# Fitting a nanobody to an ABM domain-containing protein

How do you cover a greasy patch while satisfying the polar groups around it? This site on an ABM domain-containing protein from Alphaproteobacteria sets methionine, proline and isoleucine beside charged side chains and exposed backbone.

Target: MQARLFMMTLGPGMRDVATAIANEAYQTSKGMPGFVSATYMIFDEAGGEYGSLTVWKTEADANAAAEKLTPWVMQKIGDKFKSPPVIRLAEIHEPA

Starting nanobody: EVQLVESGGGLVQAGGSLRLSCVASGIIFTKGFSAWYRQPPGNERDWVATIDTSKGSEADSVKGRFTVSRDNAKNTLYLQMNSLEPEDTATYYCWDNGYIIWGQGTLVTVSS

Structure prediction before any mutation:
């Protein structure tokens, strides 16, 4: 399985925007092939730092989701990012 | 060593076109998130365009005029800039998410 971490910094006062984006991203993601789970995180509300950890069955599934979701999120709030988002794709190790 | 080197900037008259290039060494653009940002004189850096895997997206202020693309064979990120306006004057920076690095920038000056 593959994990996709997405981290964004929007600045202060942007919590409602961040959670609205997360809600829409979740509805889209859960309907896509290979979707396993999504966790949405608030790291620093004062600095406006938010993230998601999504889990996919395969790397191909995660990449297909990125091709759909990344253009959408950048169109919605890309000009609100205080810095470029951090995106990491990783293989999941499940402990025995 | 990992580096991003932008080129193709210069002086151009309003209505003109430029193509910026960002060549990577020590990393590969074949898959992943890369972006163009610009810093107008005396201002903060602004998002211009993003490409993730194969899908490009451009900021509203440049949509229809600028297009981001990537050539995997040349390990190069491009920004095609058409219908340039004086407000597009800035230093343009390449960003790669895989190594969380910026390029050194290339200056674009658009004169009326």

All structures here are computed models, and all binding outcomes are predictions drawn from them. Numbering runs sequentially along each chain, without an antibody scheme.

Initially, the binder's CDR1 rests F33 against target T70, M74, P85 and I87. CDR2 follows the target's helical stretch from A66 to Q75, while CDR3 and framework aromatics gather around target P84. Each mutant is built on the baseline, the best design so far.

## 1. S34N+K55T+S57A+I100K

Problem: My budget only covers mutants that improve binding. Does S34N+K55T+S57A+I100K qualify?

Solution: It qualifies; predicted binding goes up, making this the baseline. In CDR2, T55 still touches target E67 and P71. A57 keeps target P71 but loses serine's hydrogen bond to Q75, which gains one from binder D60. Binder N34 has no steady contact, and K100 only grazes the target. No single swap can take the credit.

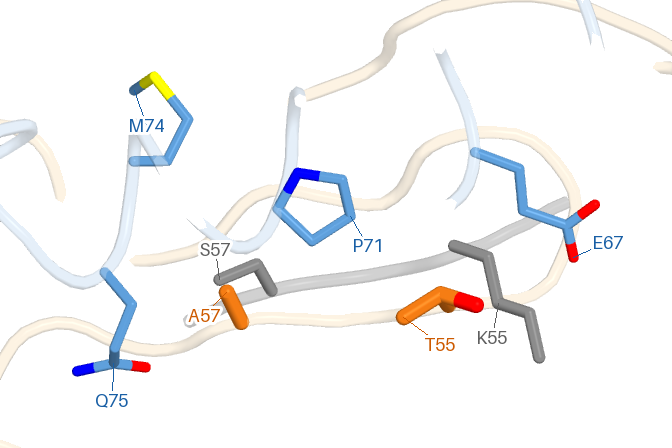
K55T and S57A near target E67, P71 and Q75, with old side chains gray, new ones orange and target residues blue. Only one of the repeated predictions is pictured each time, with dashes for its possible hydrogen bonds; the discussion ignores those that don't recur across predictions.

## 2. D52Y+T55E+N97Q+K100R

Problem: If the binder carried D52Y+T55E+N97Q+K100R, would binding get stronger?

Solution: No, predicted binding stays about the same, and the baseline stands. Y52 adds packing against target A66 and E67 but gives up a hydrogen bond to T70. In CDR3, Q97 loses the bond to target I87's backbone, and R100 approaches the similarly charged target R88. Gains and losses may cancel.

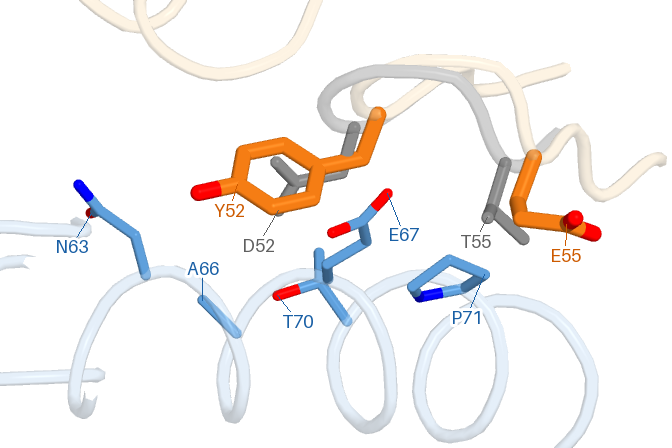
D52Y and T55E beside target A66, E67, T70 and P71.

## 3. T50H+T53S+A57R+K100Y

Problem: Is T50H+T53S+A57R+K100Y worse at binding than the baseline?

Solution: Yes, it is predicted to be far worse. With no reliable pose, the new contacts are unknown. Binder T50 and A57 lie against target M74 and P71 respectively, so bulkier replacements might crowd the helix.

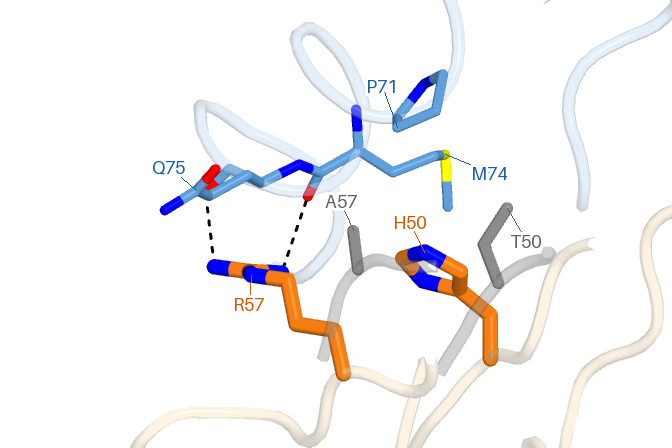
A57R and T50H with target P71, M74 and Q75.

## 4. D52E

Problem: I can only afford improvements. Does D52E qualify?

Solution: It does; predicted binding rises sharply, and E52 joins the baseline. In the previous baseline, this CDR2 aspartate contacts only target T70. Glutamate forms a salt bridge with target R4 and lies along A66, E67, T70 and P71, while binder T55 gains a backbone hydrogen bond to E67. The extra methylene probably lets the charge reach arginine while the chain packs against the helix.

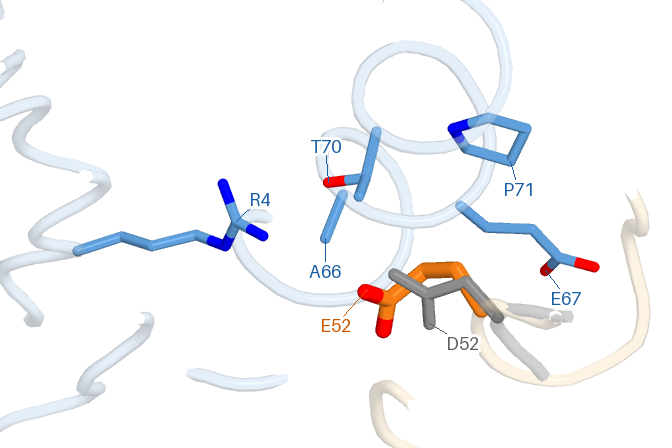
D52E among target R4, A66, E67, T70 and P71.

## 5. T55V

Problem: Would T55V strengthen binding?

Solution: No, modelled binding is about level, so T55 stays. Valine replaces threonine's hydroxyl with a methyl, keeping the packing against target E67 and P71 but losing the hydrogen bonds to E67. Those bonds apparently add little, perhaps because water can substitute.

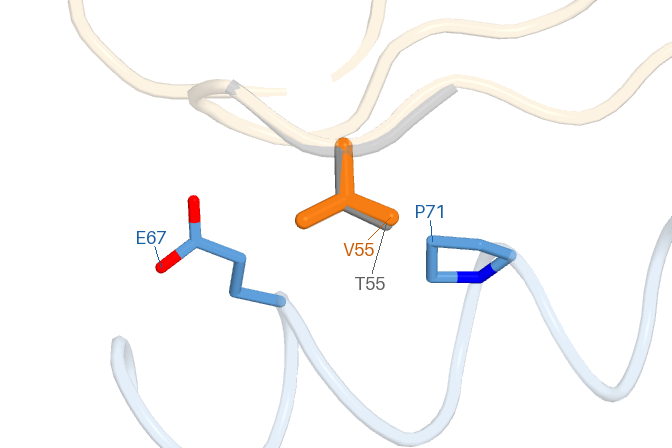
T55V next to target E67 and P71.

## 6. T50Y+E52G+W95L+N97L

Problem: Does T50Y+E52G+W95L+N97L bind less well than the baseline?

Solution: Yes, far less well in the prediction. G52 loses the salt bridge to target R4 and nearly all its helix contact. Y50 spreads onto target T70 and P71, while binder F33 shifts off T70, M74 and P85. Both CDR3 leucines touch the target, apparently without compensating.

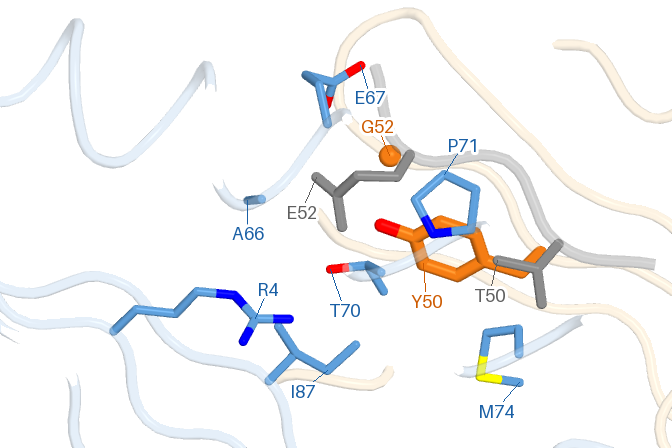
E52G and T50Y with target R4, E67, T70, P71 and M74.

## 7. T50P

Problem: Only stronger binders fit my budget. Does T50P make the cut?

Solution: It doesn't; predicted binding goes down. Proline still meets target M74, and binder W47 gains contacts while K63 loses its packing against target Q75. These changes don't clearly explain the drop. Proline may strain the binder's backbone, since it restricts rotation and lacks an amide hydrogen.

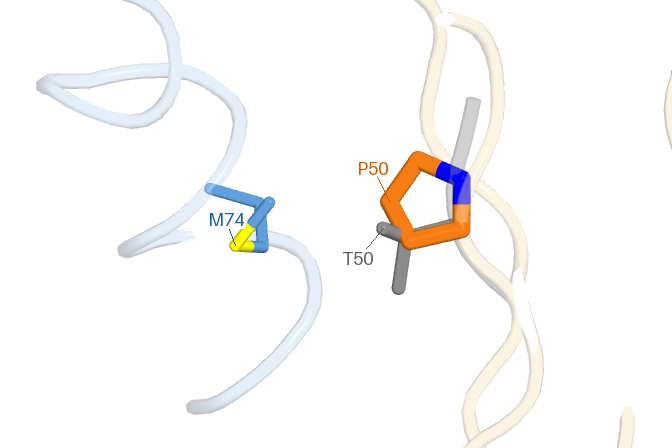
T50P beside target M74.

## 8. F33Y+S54T+T55I+W95L

Problem: With F33Y+S54T+T55I+W95L, would the binder hold more tightly?

Solution: No, computed binding is comparable, so the baseline is unchanged. Y33 trades packing against target T70 and M74 for a hydrogen bond to P85's backbone. T54 still bonds to target E67, and L95 still covers target P84, suggesting that tryptophan is not essential there.

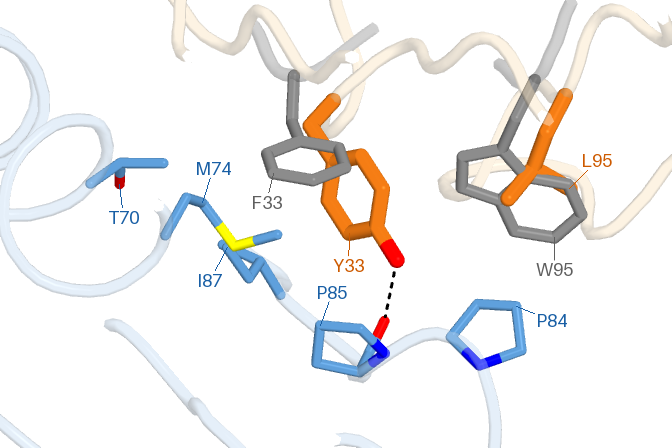
F33Y and W95L with target T70, M74, P84, P85 and I87.

## 9. E52I+E58Y+W95I+N97D

Problem: Is E52I+E58Y+W95I+N97D a weaker binder than the baseline?

Solution: Yes, it is predicted to be much weaker, and its placement is uncertain. Isoleucine cannot reproduce E52's salt bridge with target R4. That is a plausible cost, though the other swaps may contribute.

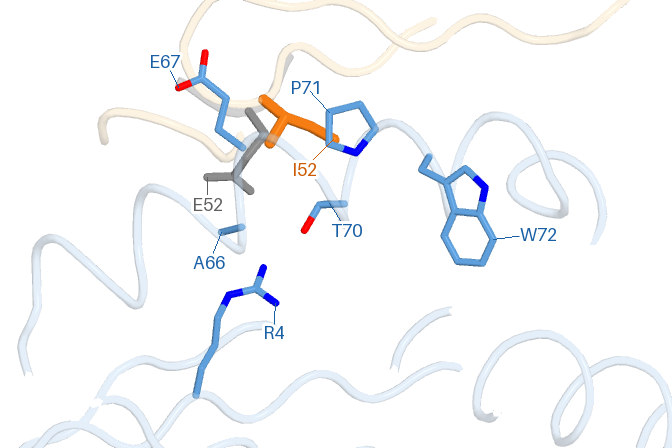
E52I laid onto the earlier design's pose, near target R4, E67 and T70.

## 10. F33I+T53I+T55H+W95T

Problem: I'm paying only for better binding. Does F33I+T53I+T55H+W95T qualify?

Solution: It doesn't; predicted binding falls steeply, and no dependable pose emerges. Removing the binder's rings at 33 and 95 together may leave target M74, P84 and P85 poorly covered, but the CDR2 swaps could also matter.

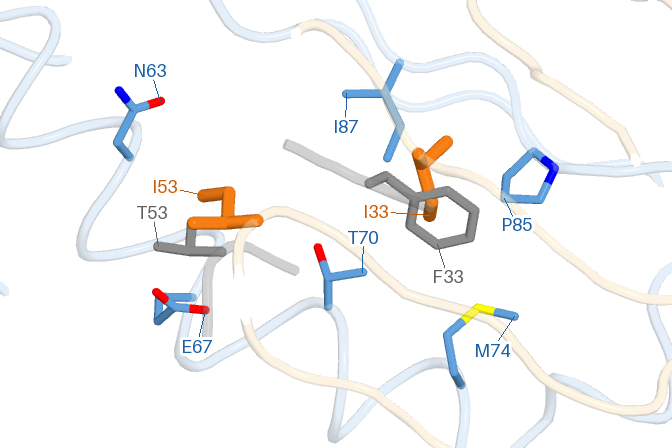
F33I and T53I with target E67, T70, M74, P85 and I87.

## 11. T50V+S54R+W95F+N97R

Problem: If the binder carried T50V+S54R+W95F+N97R, would binding strengthen?

Solution: No, it is expected to weaken instead. R54 gains a salt bridge to target E67, R97 bonds to the target backbone at P84 and P85, and V50 and F95 preserve their positions' packing. However, binder E52 loses its bridge to target R4, and F33 leaves target M74. Those indirect losses may outweigh the new bonds.

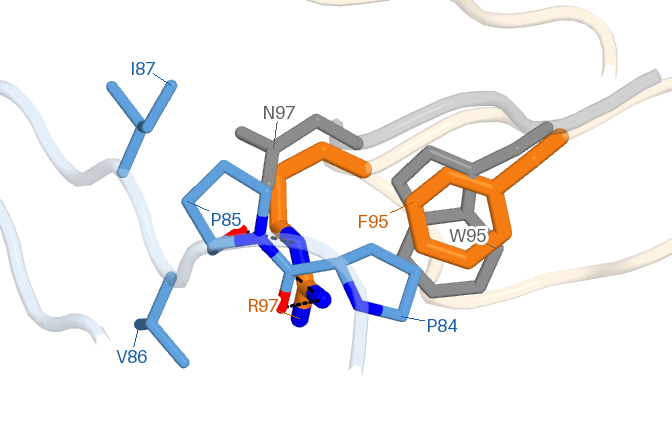
N97R and W95F along target P84, P85, V86 and I87.

## 12. T50I+E52L+T53R+N97V

Problem: Is T50I+E52L+T53R+N97V worse at binding than the baseline?

Solution: Yes, far worse as modelled. L52 touches the same helix residues as glutamate but cannot pair with target R4, which suggests that packing alone is insufficient. Binder F33 also loses target M74 and P85, and V97 only brushes the surface, so the blame may be shared.

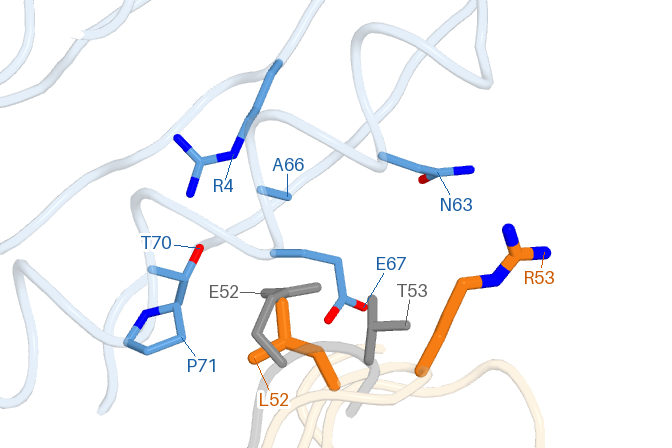
E52L and T53R near target R4, A66, E67, T70 and P71.

## 13. T53G

Problem: On a budget reserved for improvements, does T53G qualify?

Solution: It qualifies; predicted binding goes up, and G53 enters the baseline. The contacts don't explain why: glycine hardly reaches target E67, and binder T55 loses its packing and backbone hydrogen bond there too. Perhaps glycine lets CDR2 turn more comfortably.

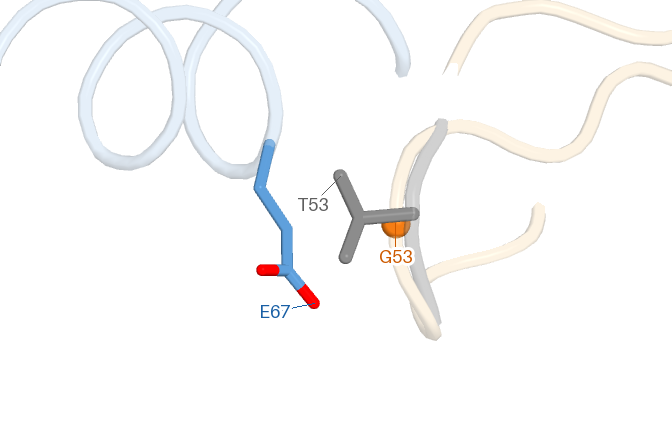
T53G beside target E67.

## 14. F33I+G53P+A57I+N97T

Problem: Would F33I+G53P+A57I+N97T make binding stronger?

Solution: No, predicted binding weakens greatly, leaving no trustworthy pose to inspect. Possible causes include losing F33's broad contact with the target's hydrophobic patch and stiffening CDR2 with proline.

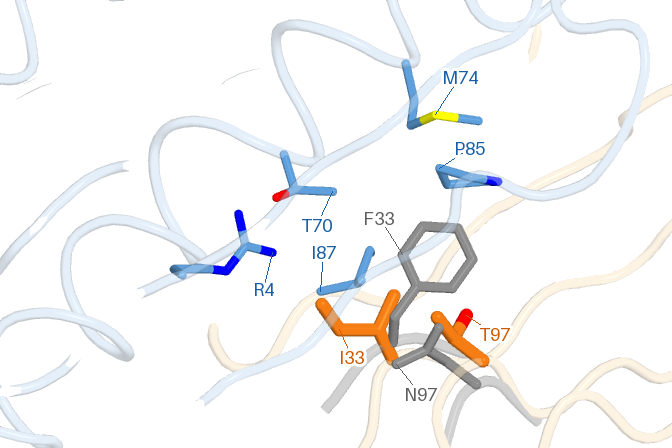
F33I and N97T laid onto the earlier design's pose, with target T70, M74, P85 and I87.

## 15. A57G

Problem: Does A57G bind less well than the baseline?

Solution: Yes, predicted binding is worse. Alanine's methyl rests on target P71, whereas glycine makes no lasting contact. That small hydrophobic touch seems useful, although added backbone flexibility could also carry a cost.

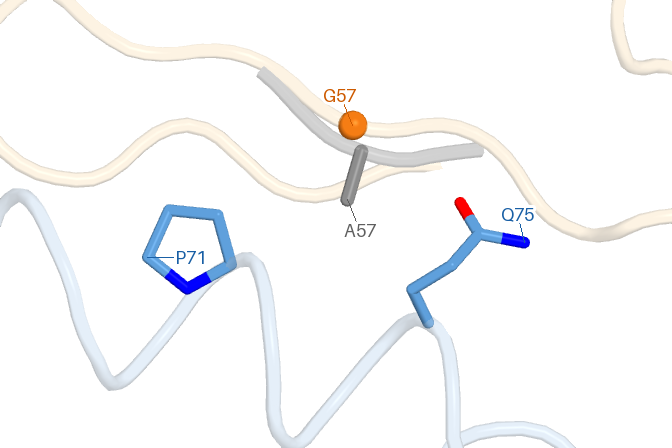
A57G near target P71 and Q75.

## 16. F33Y+E52H+A57Y+N97L

Problem: I can fund only gains in binding. Does F33Y+E52H+A57Y+N97L qualify?

Solution: It doesn't; computed binding drops sharply, without a convincing pose. H52 lacks the negative charge that suits target R4, and Y57 may be too large beside target P71. Neither effect is isolated here.

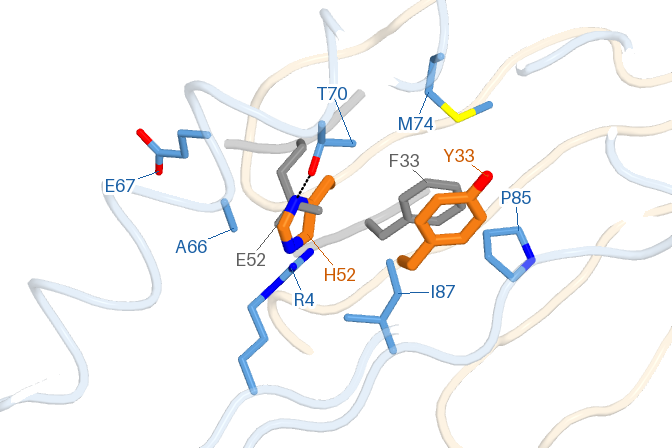
E52H and F33Y with target R4, T70, M74, P85 and I87.

## What this target wants

The best design is mutant 13, which carries S34N+D52E+T53G+K55T+S57A+I100K relative to the start. Its predicted binding is far better than the starting nanobody's, and its interface is modelled with confidence.

Final nanobody: EVQLVESGGGLVQAGGSLRLSCVASGIIFTKGFNAWYRQPPGNERDWVATIEGSTGAEADSVKGRFTVSRDNAKNTLYLQMNSLEPEDTATYYCWDNGYKIWGQGTLVTVSS

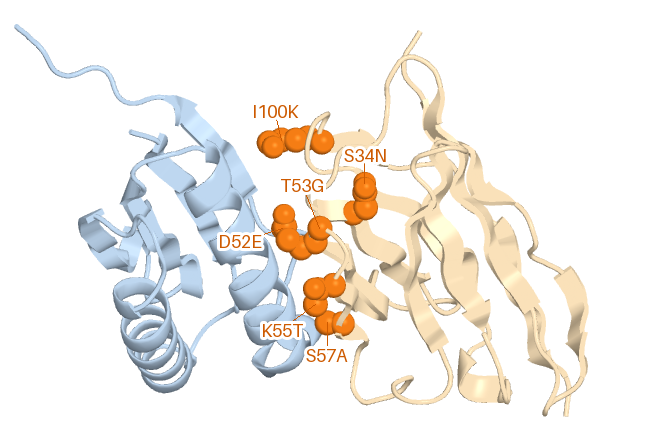
The whole final complex, with the target pale blue, the binder pale orange and side chains that differ from the start as orange spheres.

Most clearly, the predictions favor glutamate at binder position 52, long enough to pair with target R4 while lying along the helix. Around it they favor compact CDR2 residues: glycine at 53, alanine at 57 against target P71, and threonine at 50 against target M74. Binder S54 and T55 hydrogen-bond to target E67, though valine serves about equally at 55.

For the hydrophobic patch, the models support an aromatic at binder position 33, with W47 on target M74 and Y37, W95 and W102 around target P84. Leucine at 95 is tolerated in one combination. At the polar edges, binder N97 bonds to target I87's backbone, and E58 and D60 bond to target Q75.

The predictions argue against proline at 50 and glycine at 57. Replacing E52, enlarging A57 or putting isoleucine at 33 also looks risky, although that evidence comes from combined swaps.